Biochemist: The target is an HPt domain-containing protein from Bacillota.

Target sequence: MMKDIKSTYTLAGNDYDGALNRTAGDEELLLSLFDMFLNDKSWQELNAAMANGDAKSAFAAAHSLKGSSGMLGMTKLFEAMRPLAEALRGGDIALAKRLFPVAEREYKAVTELIKTL

Starting minibinder: MYDGAAEYYVKTMKFLNKNGMKKKLDAVAKELRDHLLSKATEEEKEERKKMAQSYYDEVVAEN

Backbone model:
Amino acid sequence: MMKDIKSTYTLAGNDYDGALNRTAGDEELLLSLFDMFLNDKSWQELNAAMANGDAKSAFAAAHSLKGSSGMLGMTKLFEAMRPLAEALRGGDIALAKRLFPVAEREYKAVTELIKTL
Amino acid sequence: MYDGAAEYYVKTMKFLNKNGMKKKLDAVAKELRDHLLSKATEEEKEERKKMAQSYYDEVVAEN
């Protein structure tokens, strides 16, 4: 782990300083929360609920991902999850399916990124 | 209104409590309180302080 974590995270479009501030200024804690994010089953739950047309379960998962991405400064994922969660809150599965590819792209990008940190 | 960021703060606090990380738990609990108060009107502040305390109490009760 010889990378400059702040520069790497920031260059990917994320908000390192905000994430660090929300984690008590503790980079070791922040890295632990990245690991917690990687093990969080919300993404799996979102995919399953979307496939079943279960807007209520999908909303719970999307809302959790919106919250975690917001706290961790995952800016692009947060901005993708915000409208996706709102569509699901309203039960609009068709809109959610149209928004999902962007959320998926950003989820994969940020999870691959934090694996390198 | 329901707040997804508050939910993740609570998940974080549960993780910290489970792992015996008391100082970090208290620091994140302060961040949750500050988050809940950040856009509160004067009339809302006491209720949101109580919410923050309720989340903290729930977390420490889980052990």
């Amino acid at each position: 782990m010889m990378k400059d974590i702040k520069s790497t995270y920031t260059l990917a479009g994320n908000d390192y300083d905000g994430a660090l501030n929300r984690t008590a200024g503790d980079e070791e804690l922040l890295l632990s929360l990245f690991d917690m994010f990687l093990n969080d089953k919300s993404w799996q739950e979102l995919n399953a609920a979307m496939a079943n047309g279960d807007a209520k379960s999908a909303f719970a998962a999307a809302h959790s991902l919106k919250g975690s991405s917001g706290m961790l400064g995952m800016t692009k994922l947060f901005e993708a999850m915000r409208p996706l969660a709102e569509a699901l809150r309203g039960g609009d599965i068709a809109l959610a399916k149209r928004l999902f590819p962007v959320a998926e792209r950003e989820y994969k990008a940020v999870t691959e990124l934090i694996k390198t940190l | 209104m329901y707040d997804g960021a508050a939910e993740y703060y609570v998940k974080t606090m549960k993780f910290l409590n489970k792992n015996g990380m008391k100082k970090k738990l208290d620091a994140v609990a302060k961040e949750l309180r500050d988050h809940l108060l950040s856009k509160a009107t004067e009339e809302e502040k006491e209720e949101r302080k109580k919410m923050a305390q309720s989340y903290y109490d729930e977390v420490v009760a889980e052990n």

Structural biologist: All the structures and outcomes we discuss are computed predictions, with no experimental measurement behind them.

Biochemist: The first mutant is K24M, in the binder's second helix. How does it compare with the starting design, our baseline?

Structural biologist: Predicted affinity falls. K24 lies against the target's D26 and forms a salt bridge with it. Methionine has a similar reach but no charge, and the mutant cannot be placed on the target with confidence. The charge pair may help hold this particular arrangement together. The baseline keeps its lysine.

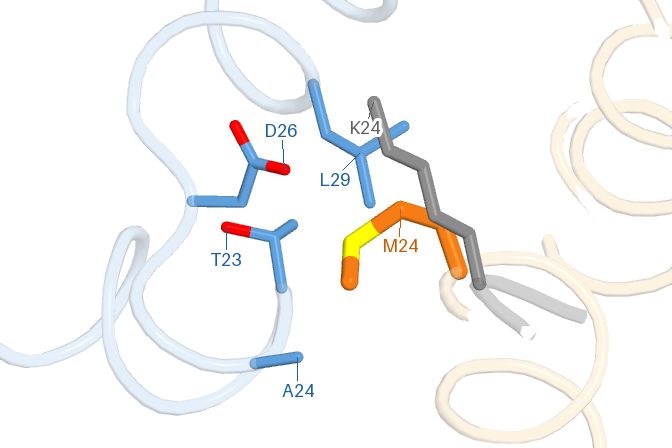
K24M near target residues T23, A24, D26 and L29, with the old side chain in gray, the new one in orange and the target's residues in blue. Each close-up shows one of several predicted models, with close polar atoms joined by dashes; the discussion ignores those that don't recur across predictions.

Biochemist: What about L16I, in the first helix?

Structural biologist: Predicted affinity is about the same. Leucine rests against the target's L29, and so does isoleucine. Both are hydrophobic and equal in size, so the contact seems to tolerate moving the branch point. With nothing gained, L16 stays.

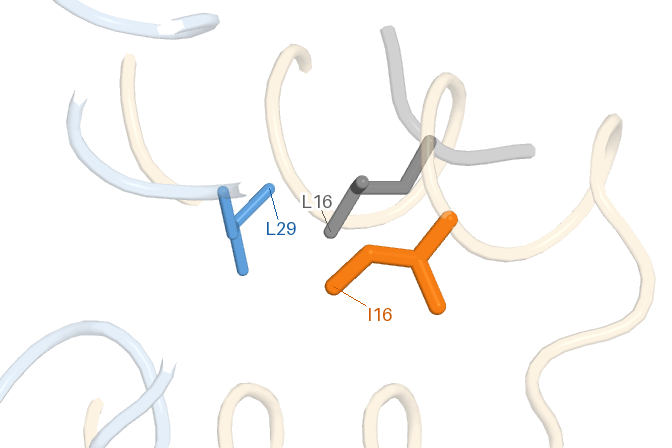
L16I beside the target's L29.

Biochemist: And Y8R, in the same helix?

Structural biologist: It is predicted to be harmless, though no improvement. Y8 nestles against the target's S68, M71 and L72, a largely nonpolar patch. The mutant binds in a different modelled pose, with arginine against the target's E28 instead. The similar outcome therefore doesn't show that arginine can fill the tyrosine's site, and we don't adopt it.

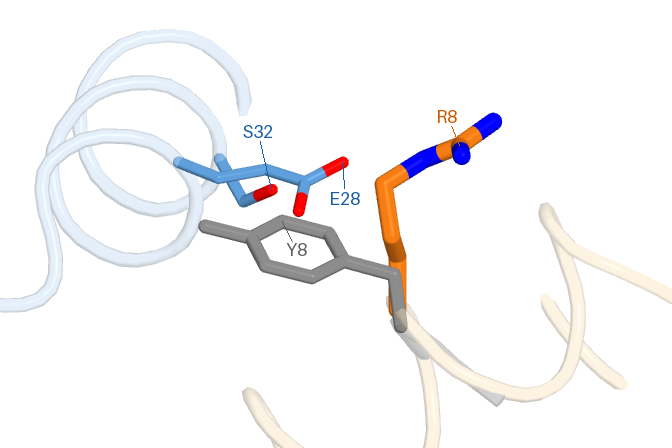
Y8R with target residues E28 and S32, the old binder laid onto the new pose.

Biochemist: Back at position 16, what does L16Y do?

Structural biologist: It lowers predicted affinity. Where leucine meets the target's L29, tyrosine brings a large, rigid ring and a hydroxyl, and no reliable pose emerges. Since isoleucine is tolerated, I infer that this spot suits a compact aliphatic side chain. The substitution is dropped.

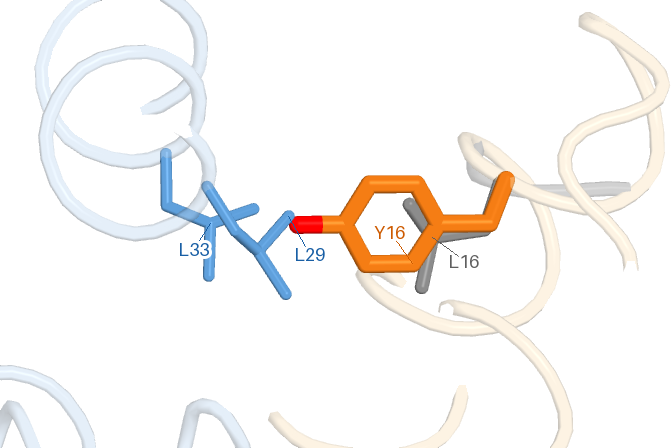
L16Y with the target's L29 and L33, the mutant laid onto the baseline's pose.

Biochemist: How does Y8Q fare?

Structural biologist: The substitution is predicted to be harmful. Glutamine can form hydrogen bonds, but it lacks the broad aromatic face that tyrosine presents to the target's M71 and L72. Losing that surface may be why the binder's placement becomes uncertain. We keep Y8.

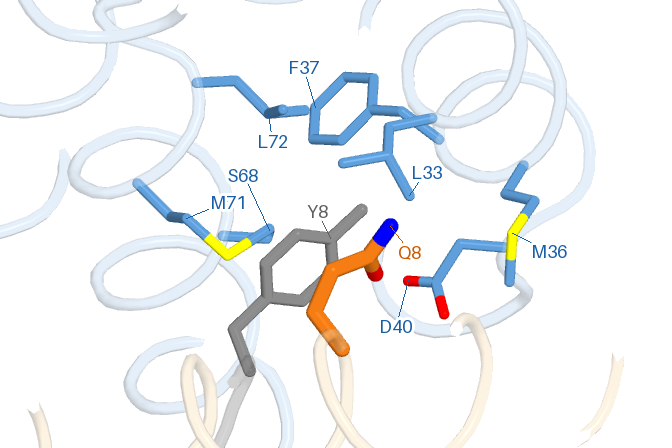
Y8Q among target residues L33, M36, F37, D40, S68, M71 and L72.

Biochemist: Take A5V, near the start of the first helix.

Structural biologist: Predicted affinity hardly moves. Alanine only grazes the target's G67, while valine makes fuller contact with it. Glycine has no side chain, so it leaves room for two extra methyl groups, but filling that room brings no evident benefit. The baseline retains A5.

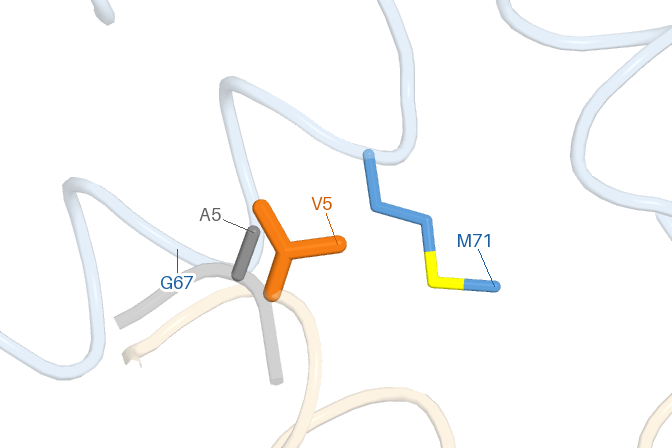
A5V next to the target's G67 and M71.

Biochemist: What happens with Y8D?

Structural biologist: Predicted affinity drops. The ring's contacts with the target's S68, M71 and L72 give way to an unresolved pose. Aspartate is short and charged, and taking it out of water to face nonpolar side chains would probably be costly. It isn't carried forward.

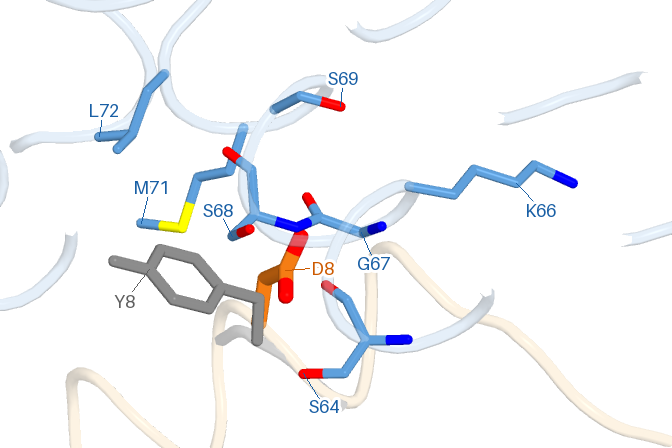
Y8D with target residues including S68, M71 and L72, the mutant laid onto the baseline's pose.

Biochemist: And its uncharged relative, Y8N?

Structural biologist: That is predicted to hurt binding relative to the baseline, so it is set aside. Asparagine doesn't yield a trustworthy pose either. This suggests that aspartate's charge is not the whole problem: neither residue replaces the tyrosine's surface against the target's M71 and L72.

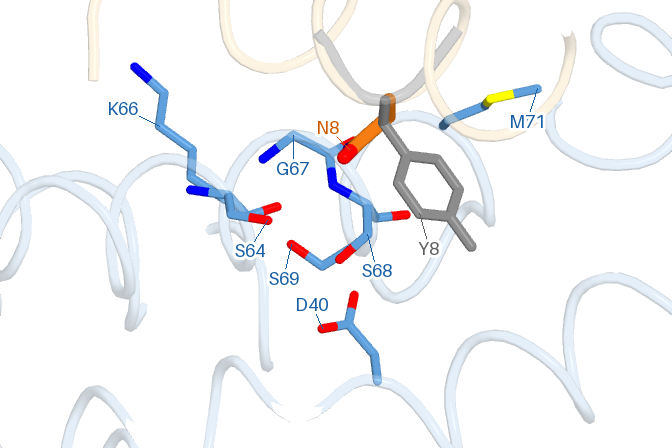
Y8N with target residues including D40, S68 and M71, the mutant laid onto the baseline's pose.

Biochemist: What does the prediction say for Y8S?

Structural biologist: Affinity falls in the prediction, and Y8 stays. Serine keeps a hydroxyl, but close to the backbone, with no ring to cover the target's nonpolar patch. How the mutant docks is unclear. The original pose appears to need the tyrosine's bulk, as the one tolerated replacement, arginine, comes with a different pose.

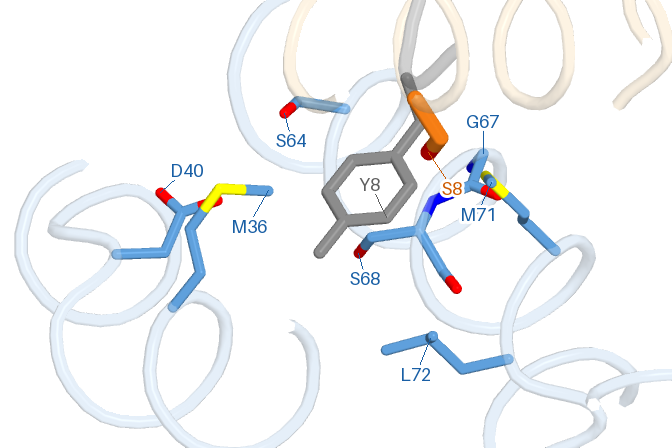
Y8S with target residues including S68, M71 and L72, the mutant laid onto the baseline's pose.

Biochemist: In the second helix, how does K24T do?

Structural biologist: It is predicted to be harmful. Threonine is short and neutral, so it cannot reproduce lysine's salt bridge with the target's D26, and no convincing pose is found. Like methionine, it may give up an attraction without offering another way to bind. The baseline is unchanged.

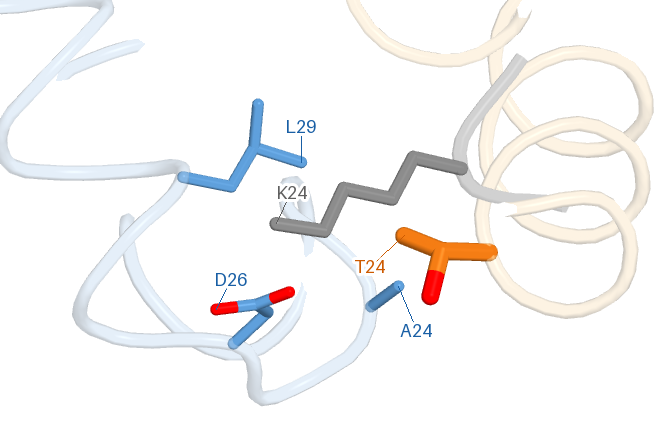
K24T near the target's A24, D26 and L29.

Biochemist: What about E7L, in the first helix?

Structural biologist: It makes no real difference to predicted affinity. Glutamate and leucine each make only glancing contact with the target's S64. A position so lightly engaged presumably has little to gain from a hydrophobic side chain, and E7 remains.

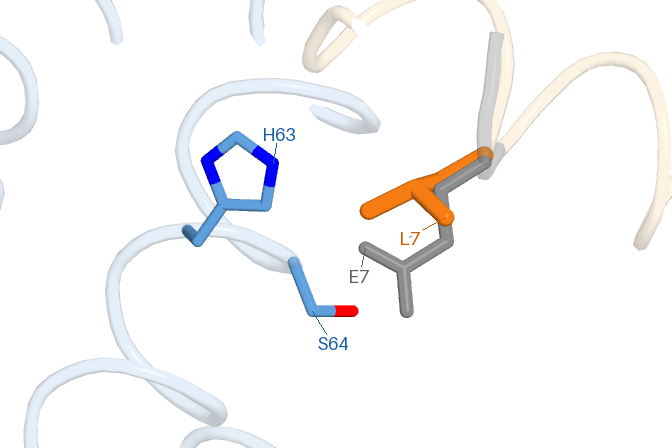
E7L alongside the target's H63 and S64.

Biochemist: Now V28I, in the second helix?

Structural biologist: Predicted affinity rises. Valine just brushes the target's L29, whereas isoleucine sits snugly against both L29 and T23. It keeps valine's branched shape and adds one carbon, which plausibly closes a small gap between nonpolar surfaces. This mutant becomes the baseline.

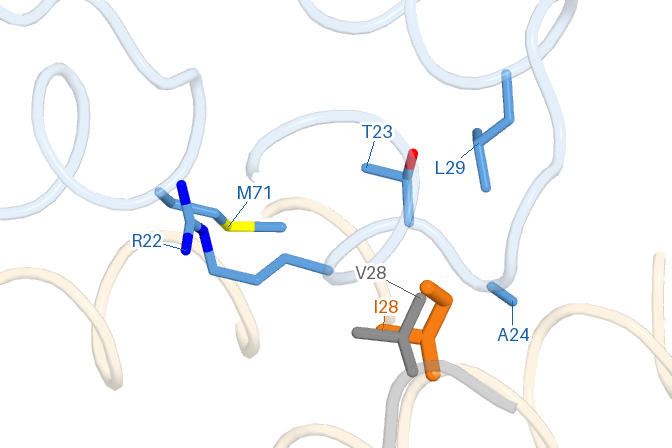
V28I among target residues R22, T23, A24, L29 and M71.

Biochemist: On that baseline, what does Y9Q do?

Structural biologist: Predicted affinity falls sharply. The binder's Y9 leans on the target's M71, and aromatic rings pair well with methionine's polarizable, sulfur-containing side chain. With glutamine, the complex has no dependable pose. I infer that the ring is an important anchor, and it stays.

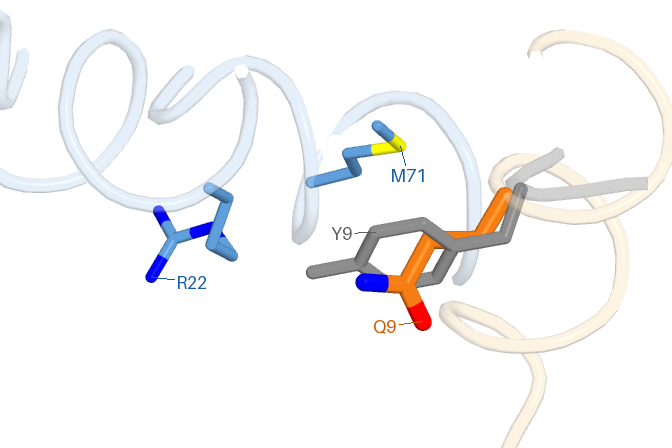
Y9Q beside the target's R22 and M71.

Biochemist: And A5R?

Structural biologist: Binding is predicted to weaken. Alanine sits in light contact with the target's G67 and M71, and with arginine the docking is in doubt. Valine is tolerated here on the earlier baseline, so there seems to be some room, though perhaps too little for a long, charged side chain. We keep alanine.

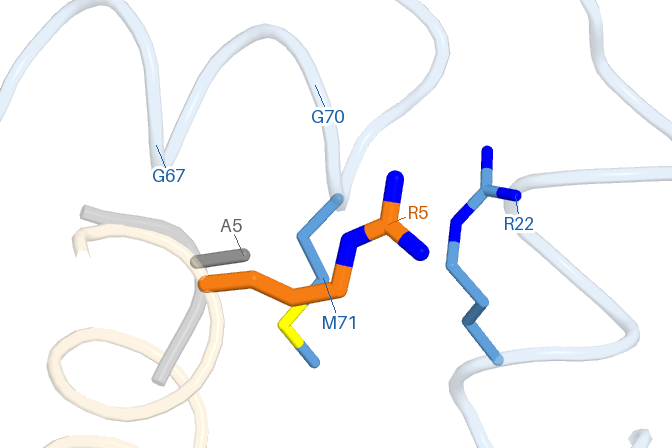
A5R near target residues R22, G67, G70 and M71.

Biochemist: What is the outcome of K24E?

Structural biologist: Predicted affinity rises by a large margin. The salt bridge to the target's D26 disappears, E24 has no lasting contact with the target, and the pose shifts. The binder's G4 gains a backbone hydrogen bond to the target's S64, and its A5 settles against S64 and S68. Meanwhile, the binder's E7 loses a hydrogen bond to S64, its Y8 leaves the target's M71, and its K11 loses a salt bridge to the target's D40.

Biochemist: How does that square with methionine and threonine at this position?

Structural biologist: The contacts don't fully explain it. Glutamate might be repelled by the target's D26 and tip the binder into a better arrangement, where a neutral residue merely weakens the old one. But this mutant also carries V28I, which those two lack, so the comparison is imperfect. K24E joins the baseline.

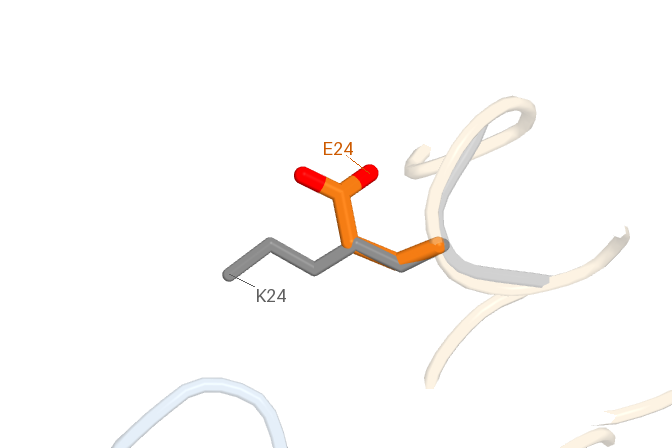
K24E, with the old binder laid onto the new pose and no target residue close enough to be drawn.

Biochemist: In the third helix, what comes of E44K?

Structural biologist: It is predicted to be very harmful. E44 is only at the edge of contact with the target's R89, but opposite charges attract across a gap. Lysine would turn that attraction into repulsion, which may explain why the mutant has no well-supported pose. Glutamate stays.

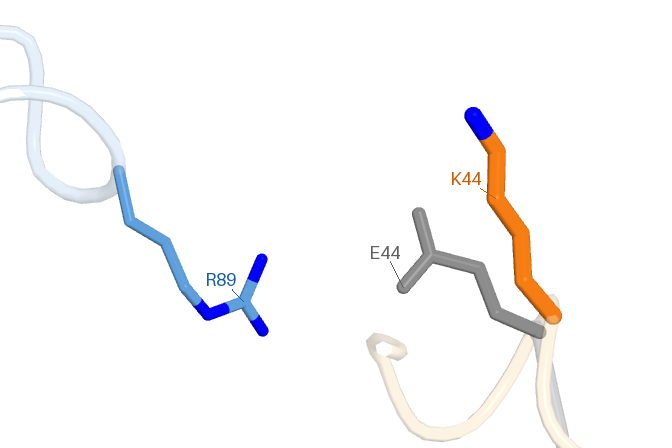
E44K with the target's R89, the mutant laid onto the baseline's pose.

Biochemist: And K39L, in the loop after the second helix?

Structural biologist: That substitution is predicted to be helpful. Lysine lies along the target's E86 and R89 and forms a salt bridge with E86. Leucine gives up the bridge but keeps contact with E86 and the backbone hydrogen bond to R89, and it now reaches the target's F59 and A85. Covering those nonpolar residues probably outweighs the lost charge pair, even though the binder's R48 comes close to the like-charged R89. We carry it forward.

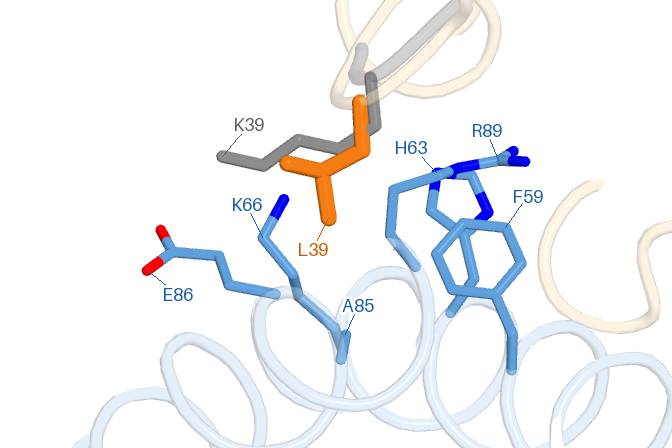
K39L among target residues F59, H63, K66, A85, E86 and R89.

Biochemist: Which design is best overall?

Structural biologist: The one combining V28I, K24E and K39L. Its predicted affinity is far above the starting design's, and its interface is modelled with confidence.

Final sequence: MYDGAAEYYVKTMKFLNKNGMKKELDAIAKELRDHLLSLATEEEKEERKKMAQSYYDEVVAEN

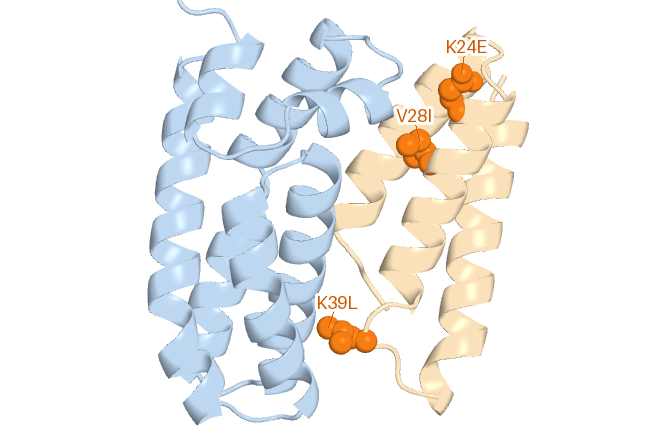
The whole final complex, with the target in pale blue, the binder in pale orange and the side chains that differ from the start as orange spheres.

Biochemist: So what does this target want from a binder?

Structural biologist: The predictions favor a first helix with aromatic residues at binder positions 8 and 9. In the final model, Y8 sits among the target's L33, M36, F37, S68 and L72, hydrogen bonding to D40 and to the backbone of M36 and F37, while Y9 covers M71. Small residues at binder positions 4 and 5 let the helix approach the target's S64, G67 and S68. The binder's K11, T12 and F15 extend the interface across the target's T23, L29 and L33, though none is tested by substitution.

Beyond that helix, the predictions favor isoleucine at binder position 28, which ends up against the target's R22, and leucine at 39, against F59 and A85. Glutamate suits position 44, where it forms a salt bridge with the target's R89, and position 24, where its benefit appears indirect. The binder's E31 also pairs with the target's R22, and its H35 and S38 make backbone hydrogen bonds with H63, all untested.

Biochemist: And what should a designer avoid?

Structural biologist: The predictions argue against smaller polar residues in place of the binder's tyrosines at 8 and 9, arginine at 5 and a positive charge at 44. In the starting design, they also disfavor tyrosine at 16 and methionine or threonine at 24. They favor nonpolar side chains sized to fit the target's nonpolar patches, even at the price of a salt bridge, with an acidic partner kept near its R89.